Designing a nanobody against a bacterial YCII-related domain

How can a binder grip a surface where acidic, basic and nonpolar side chains lie side by side? Covering nonpolar atoms is generally favourable, but covering a charge strips away its water, a cost that a suitable partner must repay. A largely helical site on a bacterial YCII-related domain-containing protein poses this problem to our 122-residue nanobody.

The target: MSTVYIVILTYIKPLEEIDAAIPAHVEWLKKGYAEGIFLASGRRVPRNGGVILAKSESLASLEERLREDPFQRLKLATADIIPFEPSMKTERLANVF

The starting nanobody: EVQLVESGGGVVQPGRSLRLSCAASGFSIEDFFMHWVRQAPGKGLEWIGNIDPLENTNYNPSLKSLVTISRDDSTNTLYLQMNSLRAEDTAIYYCARSYEDYGPNPELFQSWGKGTLVTVSS

Computed backbone of the complex, before any changes:
Amino acid sequence: MSTVYIVILTYIKPLEEIDAAIPAHVEWLKKGYAEGIFLASGRRVPRNGGVILAKSESLASLEERLREDPFQRLKLATADIIPFEPSMKTERLANVF
Amino acid sequence: EVQLVESGGGVVQPGRSLRLSCAASGFSIEDFFMHWVRQAPGKGLEWIGNIDPLENTNYNPSLKSLVTISRDDSTNTLYLQMNSLRAEDTAIYYCARSYEDYGPNPELFQSWGKGTLVTVSS
Repeated sequence: MSTVYIVILTYIKPLEEIDAAIPAHVEWLKKGYAEGIFLASGRRVPRNGGVILAKSESLASLEERLREDPFQRLKLATADIIPFEPSMKTERLANVF
Repeated sequence: EVQLVESGGGVVQPGRSLRLSCAASGFSIEDFFMHWVRQAPGKGLEWIGNIDPLENTNYNPSLKSLVTISRDDSTNTLYLQMNSLRAEDTAIYYCARSYEDYGPNPELFQSWGKGTLVTVSS
């Protein structure tokens, strides 16, 4: 049994400023994927932010990682974190969570 | 300056294979969603597929068995491999860049190449 985190990013600056920072944000995302922390990510619909699905050892560890996100460092987005424990899941996700 | 330059088009016989290249400059292709789109004579734009920064590929379901998208980050080049070409594959082929996954919505892509013509003819 492990805790999974839904990170909800909400843009607080114009999309032009977001777009300028996307390459750095993607490089930060790649590090999280390479370390096995991030499981999925994508834009919100409509385009007002993003969502990251993460498996982290703790909330505190995830918060430290998020502080290094260019969107956080440049104050381009807020982040809300929702921890949950997946108790029901499809077979295709049995080894992911 | 962001530039995308397609190459590898030309006249090819039906049933043959062809690989198109898209040389990118002014940015690193590994940080973006990179797309292939085509436009047949007298038709609208048809999205072929994309490759995301993690190298996951997505394809137009009607073309999935005929195409493969790949990239070479060291040369900053995107590729489209097309197999078993048919006359209906005659089109101008474009590469394009987007910040986000817009799927089969090419009107939302930010940067485009000028295209390379592929003519499938006996």

Every structure and outcome here comes from computed predictions, not from measurement. Residues are numbered sequentially along each chain, not by an antibody scheme. All swaps are in the binder, and each mutant is built on and compared with the baseline, the best design so far.

1. Gly103 in CDR3 has no lasting contact with the target. What do you predict Gly103Arg does to complex formation? It is predicted to leave it essentially unaffected, so the baseline stays. The arginine finds no steady partner either, which probably explains why so much added bulk and charge matter so little.

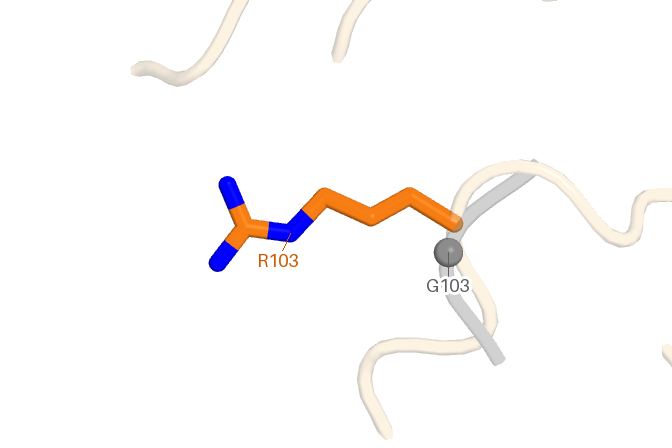
Gly103Arg is shown with the old residue in gray and the new in orange, while target residues, blue in other close-ups, are too distant to be drawn. The close-ups each come from a single predicted structure, whose polar contacts are dashed; the text counts only contacts that most of the models share.

2. In CDR1, Glu30 and Asp31 both lie near the like charge of target Glu27. Glu30 shares a backbone hydrogen bond with target Lys30, while Asp31 forms a salt bridge to that lysine and touches target Pro23 and Glu27. Does Glu30Lys with Asp31Tyr bring stronger binding? No, predicted binding weakens, and no reliable bound arrangement emerges. Losing the bridge and placing a positive charge near the target's lysine may outweigh any relief from acid repulsion.

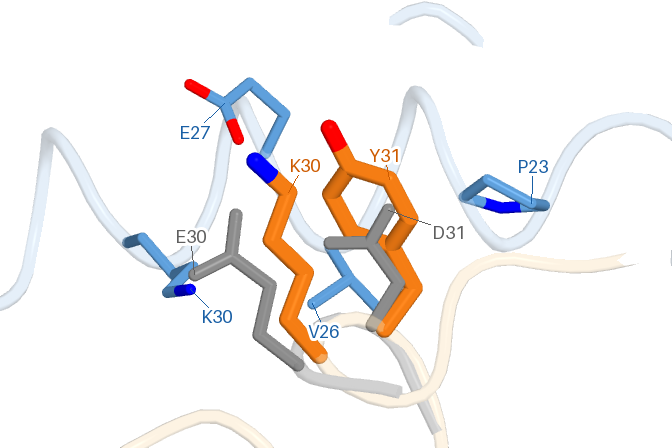
Glu30Lys and Asp31Tyr are shown with target Pro23, Val26, Glu27 and Lys30.

3. In CDR3, Glu100 lies against target Arg43 and Arg47, forming a salt bridge with the latter, and Tyr102 rests on Arg43. Should Glu100Thr with Tyr102Ser enhance or reduce affinity? The pair is expected to reduce it sharply, and the nanobody can no longer be placed with confidence. Short, neutral side chains probably offer the arginines too little charge and surface, though we cannot divide the blame.

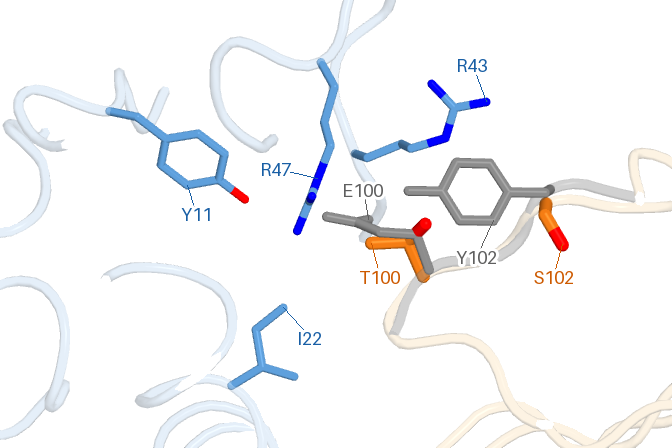
Glu100Thr and Tyr102Ser are overlaid on the earlier design's pose, with target Tyr11, Ile22, Arg43 and Arg47.

4. Leu54 in CDR2 touches target Tyr33, and the binder's Tyr102 touches target Arg43. True or false: a mutant with Leu54Pro and Tyr102Phe would outperform the baseline? False, it is predicted to bind far less well, with no dependable position on the target. Proline may distort CDR2, or the tyrosine hydroxyl may be missed; the pair cannot tell us which.

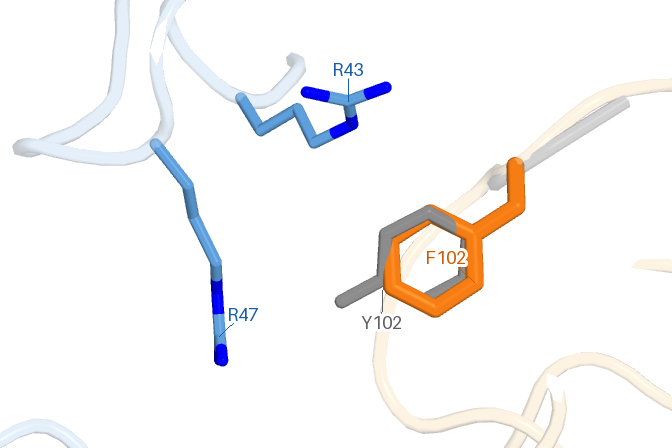
Tyr102Phe is overlaid on the earlier design's pose, beside target Arg43 and Arg47.

5. Tyr99 in CDR3 sits against target Asp19 and Ile22. How does Tyr99Ala change binding? It severely erodes predicted binding and leaves the complex's geometry uncertain. Because this swap comes alone, we can assign the loss to position 99, where a methyl group is presumably too small to cover that stretch of helix.

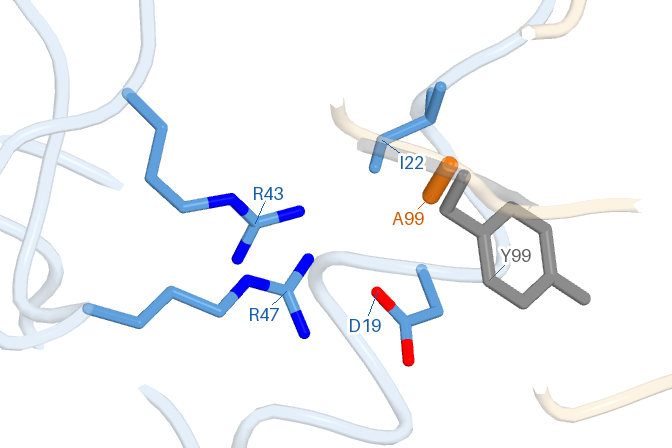
Tyr99Ala is shown with target Asp19, Ile22, Arg43 and Arg47.

6. Phe32 in CDR1 leans on target Pro23. What would you forecast for complex formation with Phe32Ile? It is predicted to be about as favourable as before, and we keep phenylalanine. Isoleucine holds no persistent contact with the target, which suggests that the ring's touch on the proline contributes little.

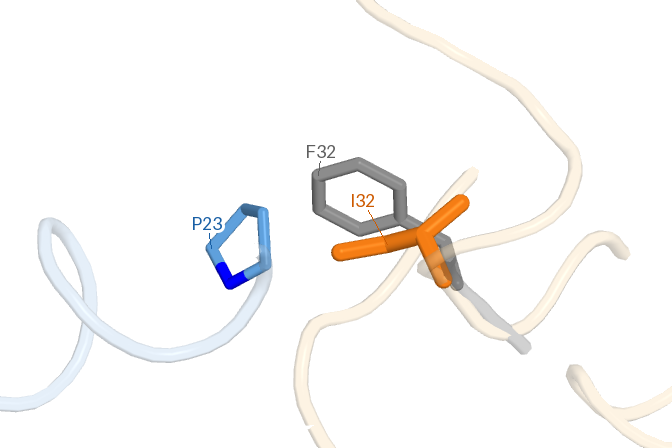
Phe32Ile is shown beside target Pro23.

7. The binder's Glu30 has its backbone hydrogen bond with target Lys30, and its Tyr99 covers target Asp19 and Ile22. Do Glu30Asp and Tyr99Trp together strengthen binding? No, modelled binding roughly matches the baseline, which stands. Tryptophan covers the same residues, Asp30 adds a salt bridge to target Lys30, and the binder's framework Arg71 is no longer near that lysine. These apparent gains leave the tie unexplained.

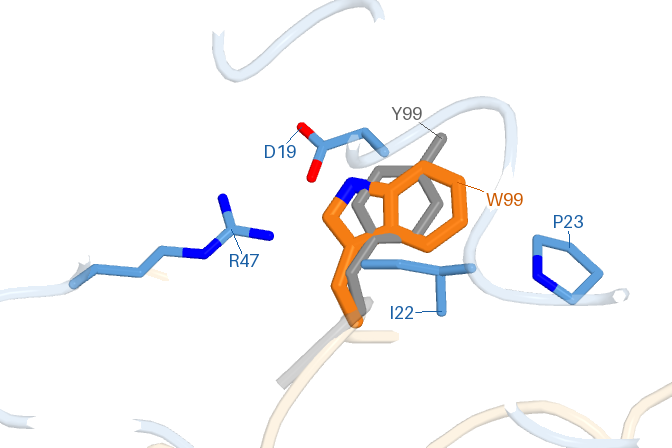
Tyr99Trp is shown with target Asp19, Ile22, Pro23 and Arg47.

8. Asp101 in CDR3 only grazes target Arg43, while its neighbour Tyr102 rests against it. Is Asp101Ala with Tyr102Thr likely to raise or lower affinity? It is expected to lower it greatly, and no trustworthy complex is found. Removing an acid and a ring beside an arginine plausibly costs both attraction and packing, but neither swap is tested alone.

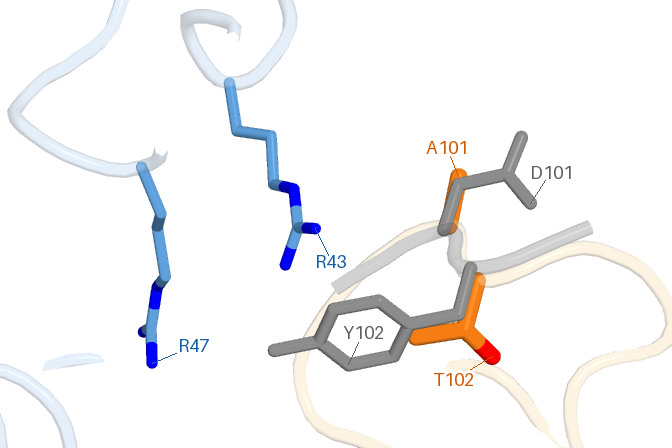
Asp101Ala and Tyr102Thr are shown with target Arg43 and Arg47.

9. Pro106 in CDR3 makes no sustained target contact, and the binder's Glu30 sits by target Glu27 and Lys30. True or false: Glu30Asp with Pro106Leu would beat the baseline? True, it is predicted to bind better, and both swaps enter the baseline. Asp30 keeps the backbone hydrogen bond and again bridges to target Lys30, which is again clear of the binder's Arg71. Leu106 finds no steady partner. The bridge is a tempting explanation, but it also appears in mutant 7, which only ties. Either tryptophan offsets a gain there, or Leu106 helps indirectly here.

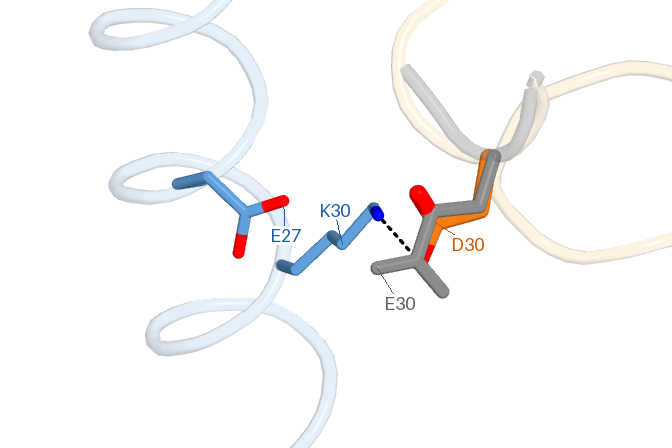
Glu30Asp is shown with target Glu27 and Lys30.

10. The binder's Asp31 and Glu100 form salt bridges with target Lys30 and Arg47, respectively. What happens to complex formation with Asp31Tyr and Glu100Ser? It is predicted to be strongly disfavoured. The placement is too doubtful to read new contacts from, but giving up a charge pair in each of two loops is a plausible cause.

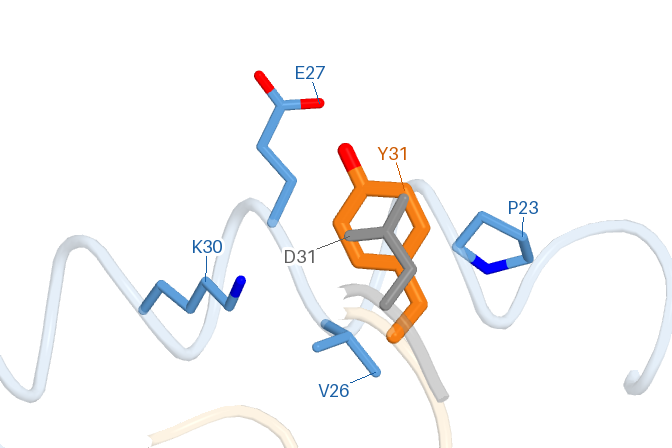
Asp31Tyr is shown with target Pro23, Val26, Glu27 and Lys30.

11. The binder's Asp31 meets target Pro23, Glu27 and Lys30, and its Tyr99 meets target Asp19 and Ile22. Does Asp31Tyr with Tyr99His give tighter binding? No, computed binding weakens. Both new rings touch the same partners as their predecessors, but the salt bridge from position 31 is gone. The binder's Arg71 returns near target Lys30, while its Asp30 no longer neighbours target Glu27. Tyrosine may fit awkwardly at 31, or the smaller, polar histidine may cover the helix less well.

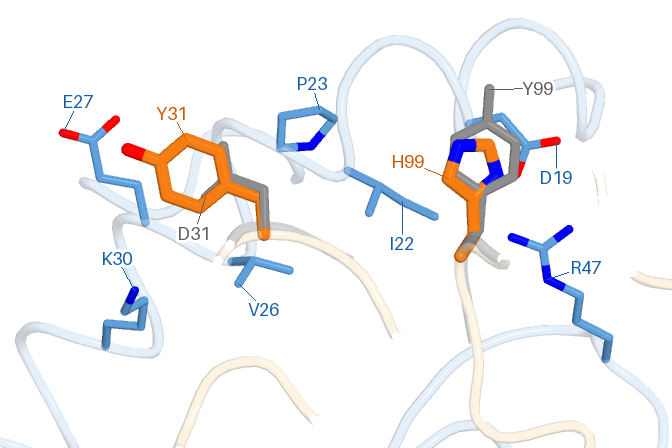
Asp31Tyr and Tyr99His are shown with target Asp19, Ile22, Pro23, Val26, Glu27, Lys30 and Arg47.

12. In CDR3, Tyr99 adjoins target Asp19 and Ile22, and Tyr102 adjoins target Arg43. Would you expect Tyr99Lys with Tyr102Glu to enhance or reduce affinity? The expectation is a large reduction, with no well-defined way of docking. On paper each new charge faces an opposite one, yet exposed ion pairs between flexible side chains may not repay the packing lost with the rings.

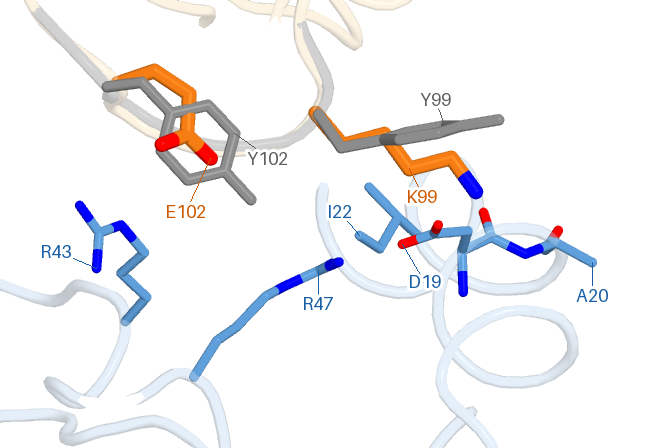
Tyr99Lys and Tyr102Glu are overlaid on the earlier design's pose, with target Asp19, Ala20, Ile22, Arg43 and Arg47.

13. The binder's Tyr99 lies on the target helix, and its Glu100 pairs with target Arg47. True or false: Tyr99Met with Glu100Tyr would outperform the baseline? False, predicted binding falls far short, and the nanobody's orientation is unresolved. As in mutants 3 and 10, a large loss accompanies removal of the acid at 100. That points to the charge, although methionine may share responsibility.

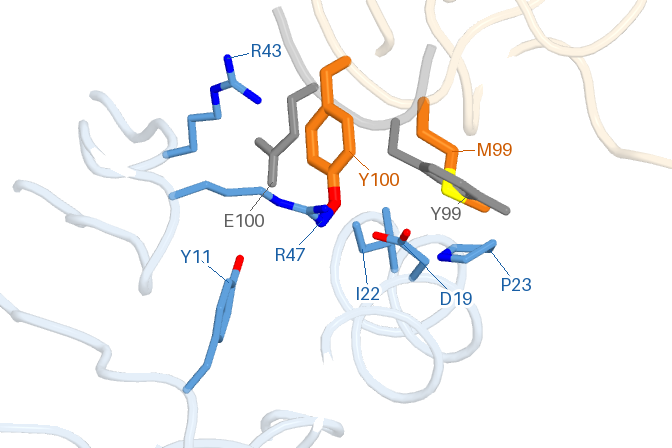
Tyr99Met and Glu100Tyr are shown with target Tyr11, Asp19, Ile22, Pro23, Arg43 and Arg47.

14. Asp31 in CDR1 bridges to target Lys30 while pressing against target Pro23 and the similarly charged Glu27. Briefly, what does Asp31Leu do to binding? It boosts predicted binding and joins the baseline. Leucine gives up the bridge but touches target Val26 as well as Pro23 and Glu27. Elsewhere, the binder's Asp101 gains a backbone hydrogen bond with target Arg43, and its Asp30 is no longer close to target Glu27, although its Arg71 is back near target Lys30. Nonpolar packing and less crowding of acids seem to be worth more than the lost charge pair.

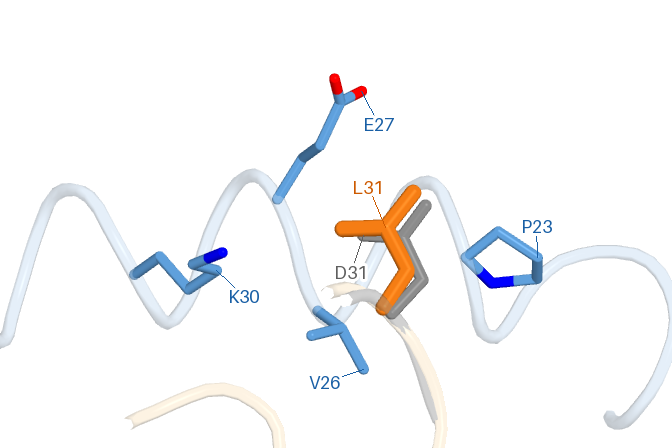
Asp31Leu is shown with target Pro23, Val26, Glu27 and Lys30.

15. The binder's Leu31 now rests on target Pro23, Val26 and Glu27. What do you predict for complex formation with Leu31Tyr? It is predicted to be disfavoured, so leucine stays. Tyrosine touches the same residues, so the contacts alone do not explain the loss. Perhaps a broad, rigid ring fits this patch less snugly than a branched aliphatic chain.

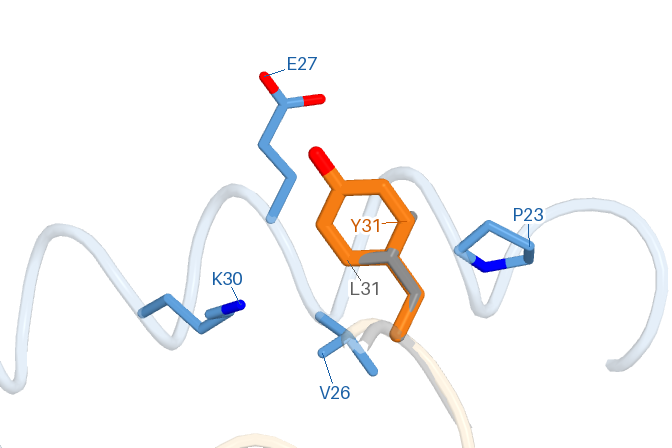
Leu31Tyr is shown with target Pro23, Val26, Glu27 and Lys30.

16. The binder's Leu31 covers target Pro23, Val26 and Glu27, and its Tyr99 covers target Asp19 and Ile22. Does Leu31Phe with Tyr99Arg bring stronger binding? No, modelled binding weakens greatly, and no convincing bound structure results. A ring at 31 may again fit poorly, and arginine may be costly to dehydrate beside target Ile22, but the effects cannot be separated.

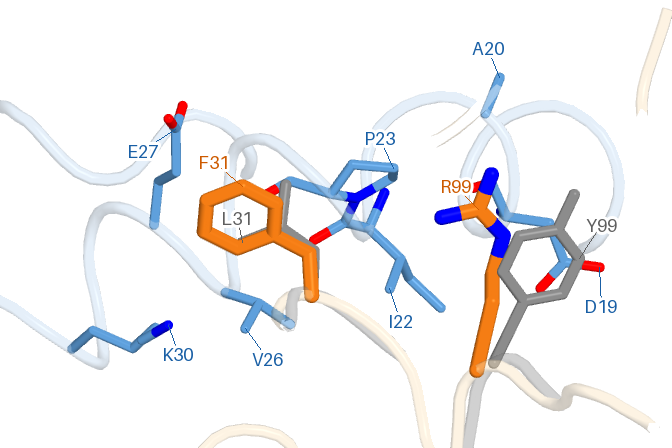
Leu31Phe and Tyr99Arg are overlaid on the earlier design's pose, with target Asp19, Ala20, Ile22, Pro23, Val26, Glu27 and Lys30.

17. In CDR3, Tyr99 contacts target Asp19 and Ile22, while Glu100 touches target Arg43 and bridges to Arg47. Does Tyr99Leu with Glu100Asp bind more strongly than the baseline? Yes, stronger binding is predicted, and both swaps are kept. Leu99 retains the tyrosine's partners and adds target Pro23. Asp100 leaves target Arg47 and forms its salt bridge with Arg43. Leucine may suit the helix better, and the shorter acid may focus the loop on one arginine, but the credit belongs to the pair.

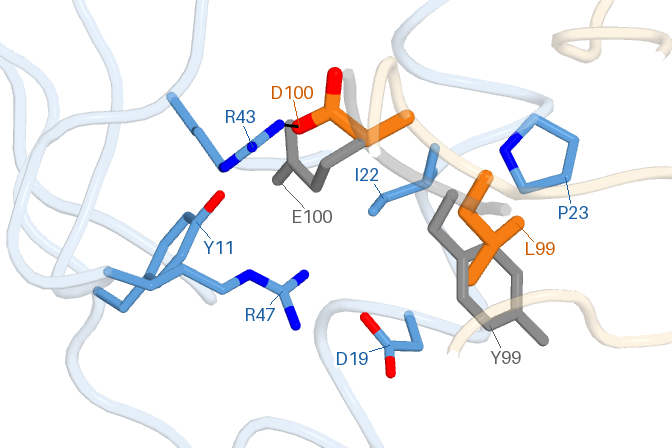
Tyr99Leu and Glu100Asp are shown with target Tyr11, Asp19, Ile22, Pro23, Arg43 and Arg47.

Mutant 17 is the best design overall and is predicted to bind far better than the start, in a confidently modelled complex. It carries Glu30Asp, Asp31Leu, Tyr99Leu, Glu100Asp and Pro106Leu.

Its sequence: EVQLVESGGGVVQPGRSLRLSCAASGFSIDLFFMHWVRQAPGKGLEWIGNIDPLENTNYNPSLKSLVTISRDDSTNTLYLQMNSLRAEDTAIYYCARSLDDYGPNLELFQSWGKGTLVTVSS

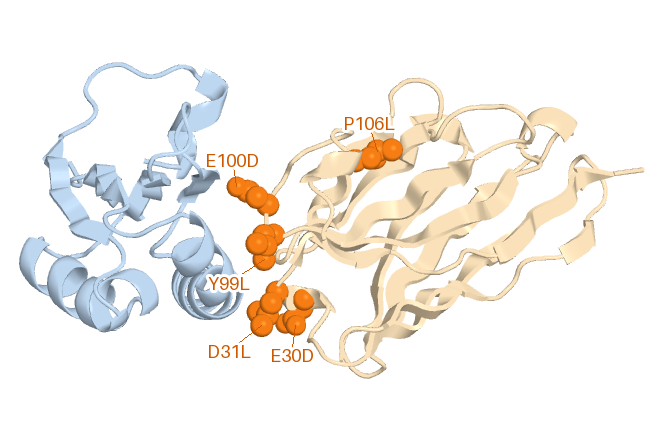
The whole final complex is shown with the target in pale blue, the binder in pale orange and the side chains that differ from the start as orange spheres.

So what does this target want from a binder? Along its helix, the predictions favour medium-sized nonpolar side chains. At binder position 31, leucine beats both aspartate and tyrosine in single swaps, although in the final complex it retains only its contact with target Glu27. Position 99 appears to need bulk over target Asp19, Ile22 and Pro23: tyrosine and tryptophan serve, and leucine, tested alongside Asp100, features in the best design. The binder's Pro53 and Leu54 extend the surface to target Val26 and Tyr33, while its position 32 accepts phenylalanine or isoleucine.

Opposite the target's basic residues, the predictions favour short acids, with the caution that each arrives with another swap. The binder's Asp30 pairs with target Lys30, and its Asp100, Asp101 and Tyr102 converge on target Arg43 through a salt bridge, a backbone hydrogen bond and packing, respectively.

The predictions argue most directly against alanine at binder position 99 and tyrosine in place of Leu31. On the weaker evidence of paired swaps, they also discourage a positive charge at 30 or 99, proline at 54, removing the acid at 100 or 101, and replacing Tyr102.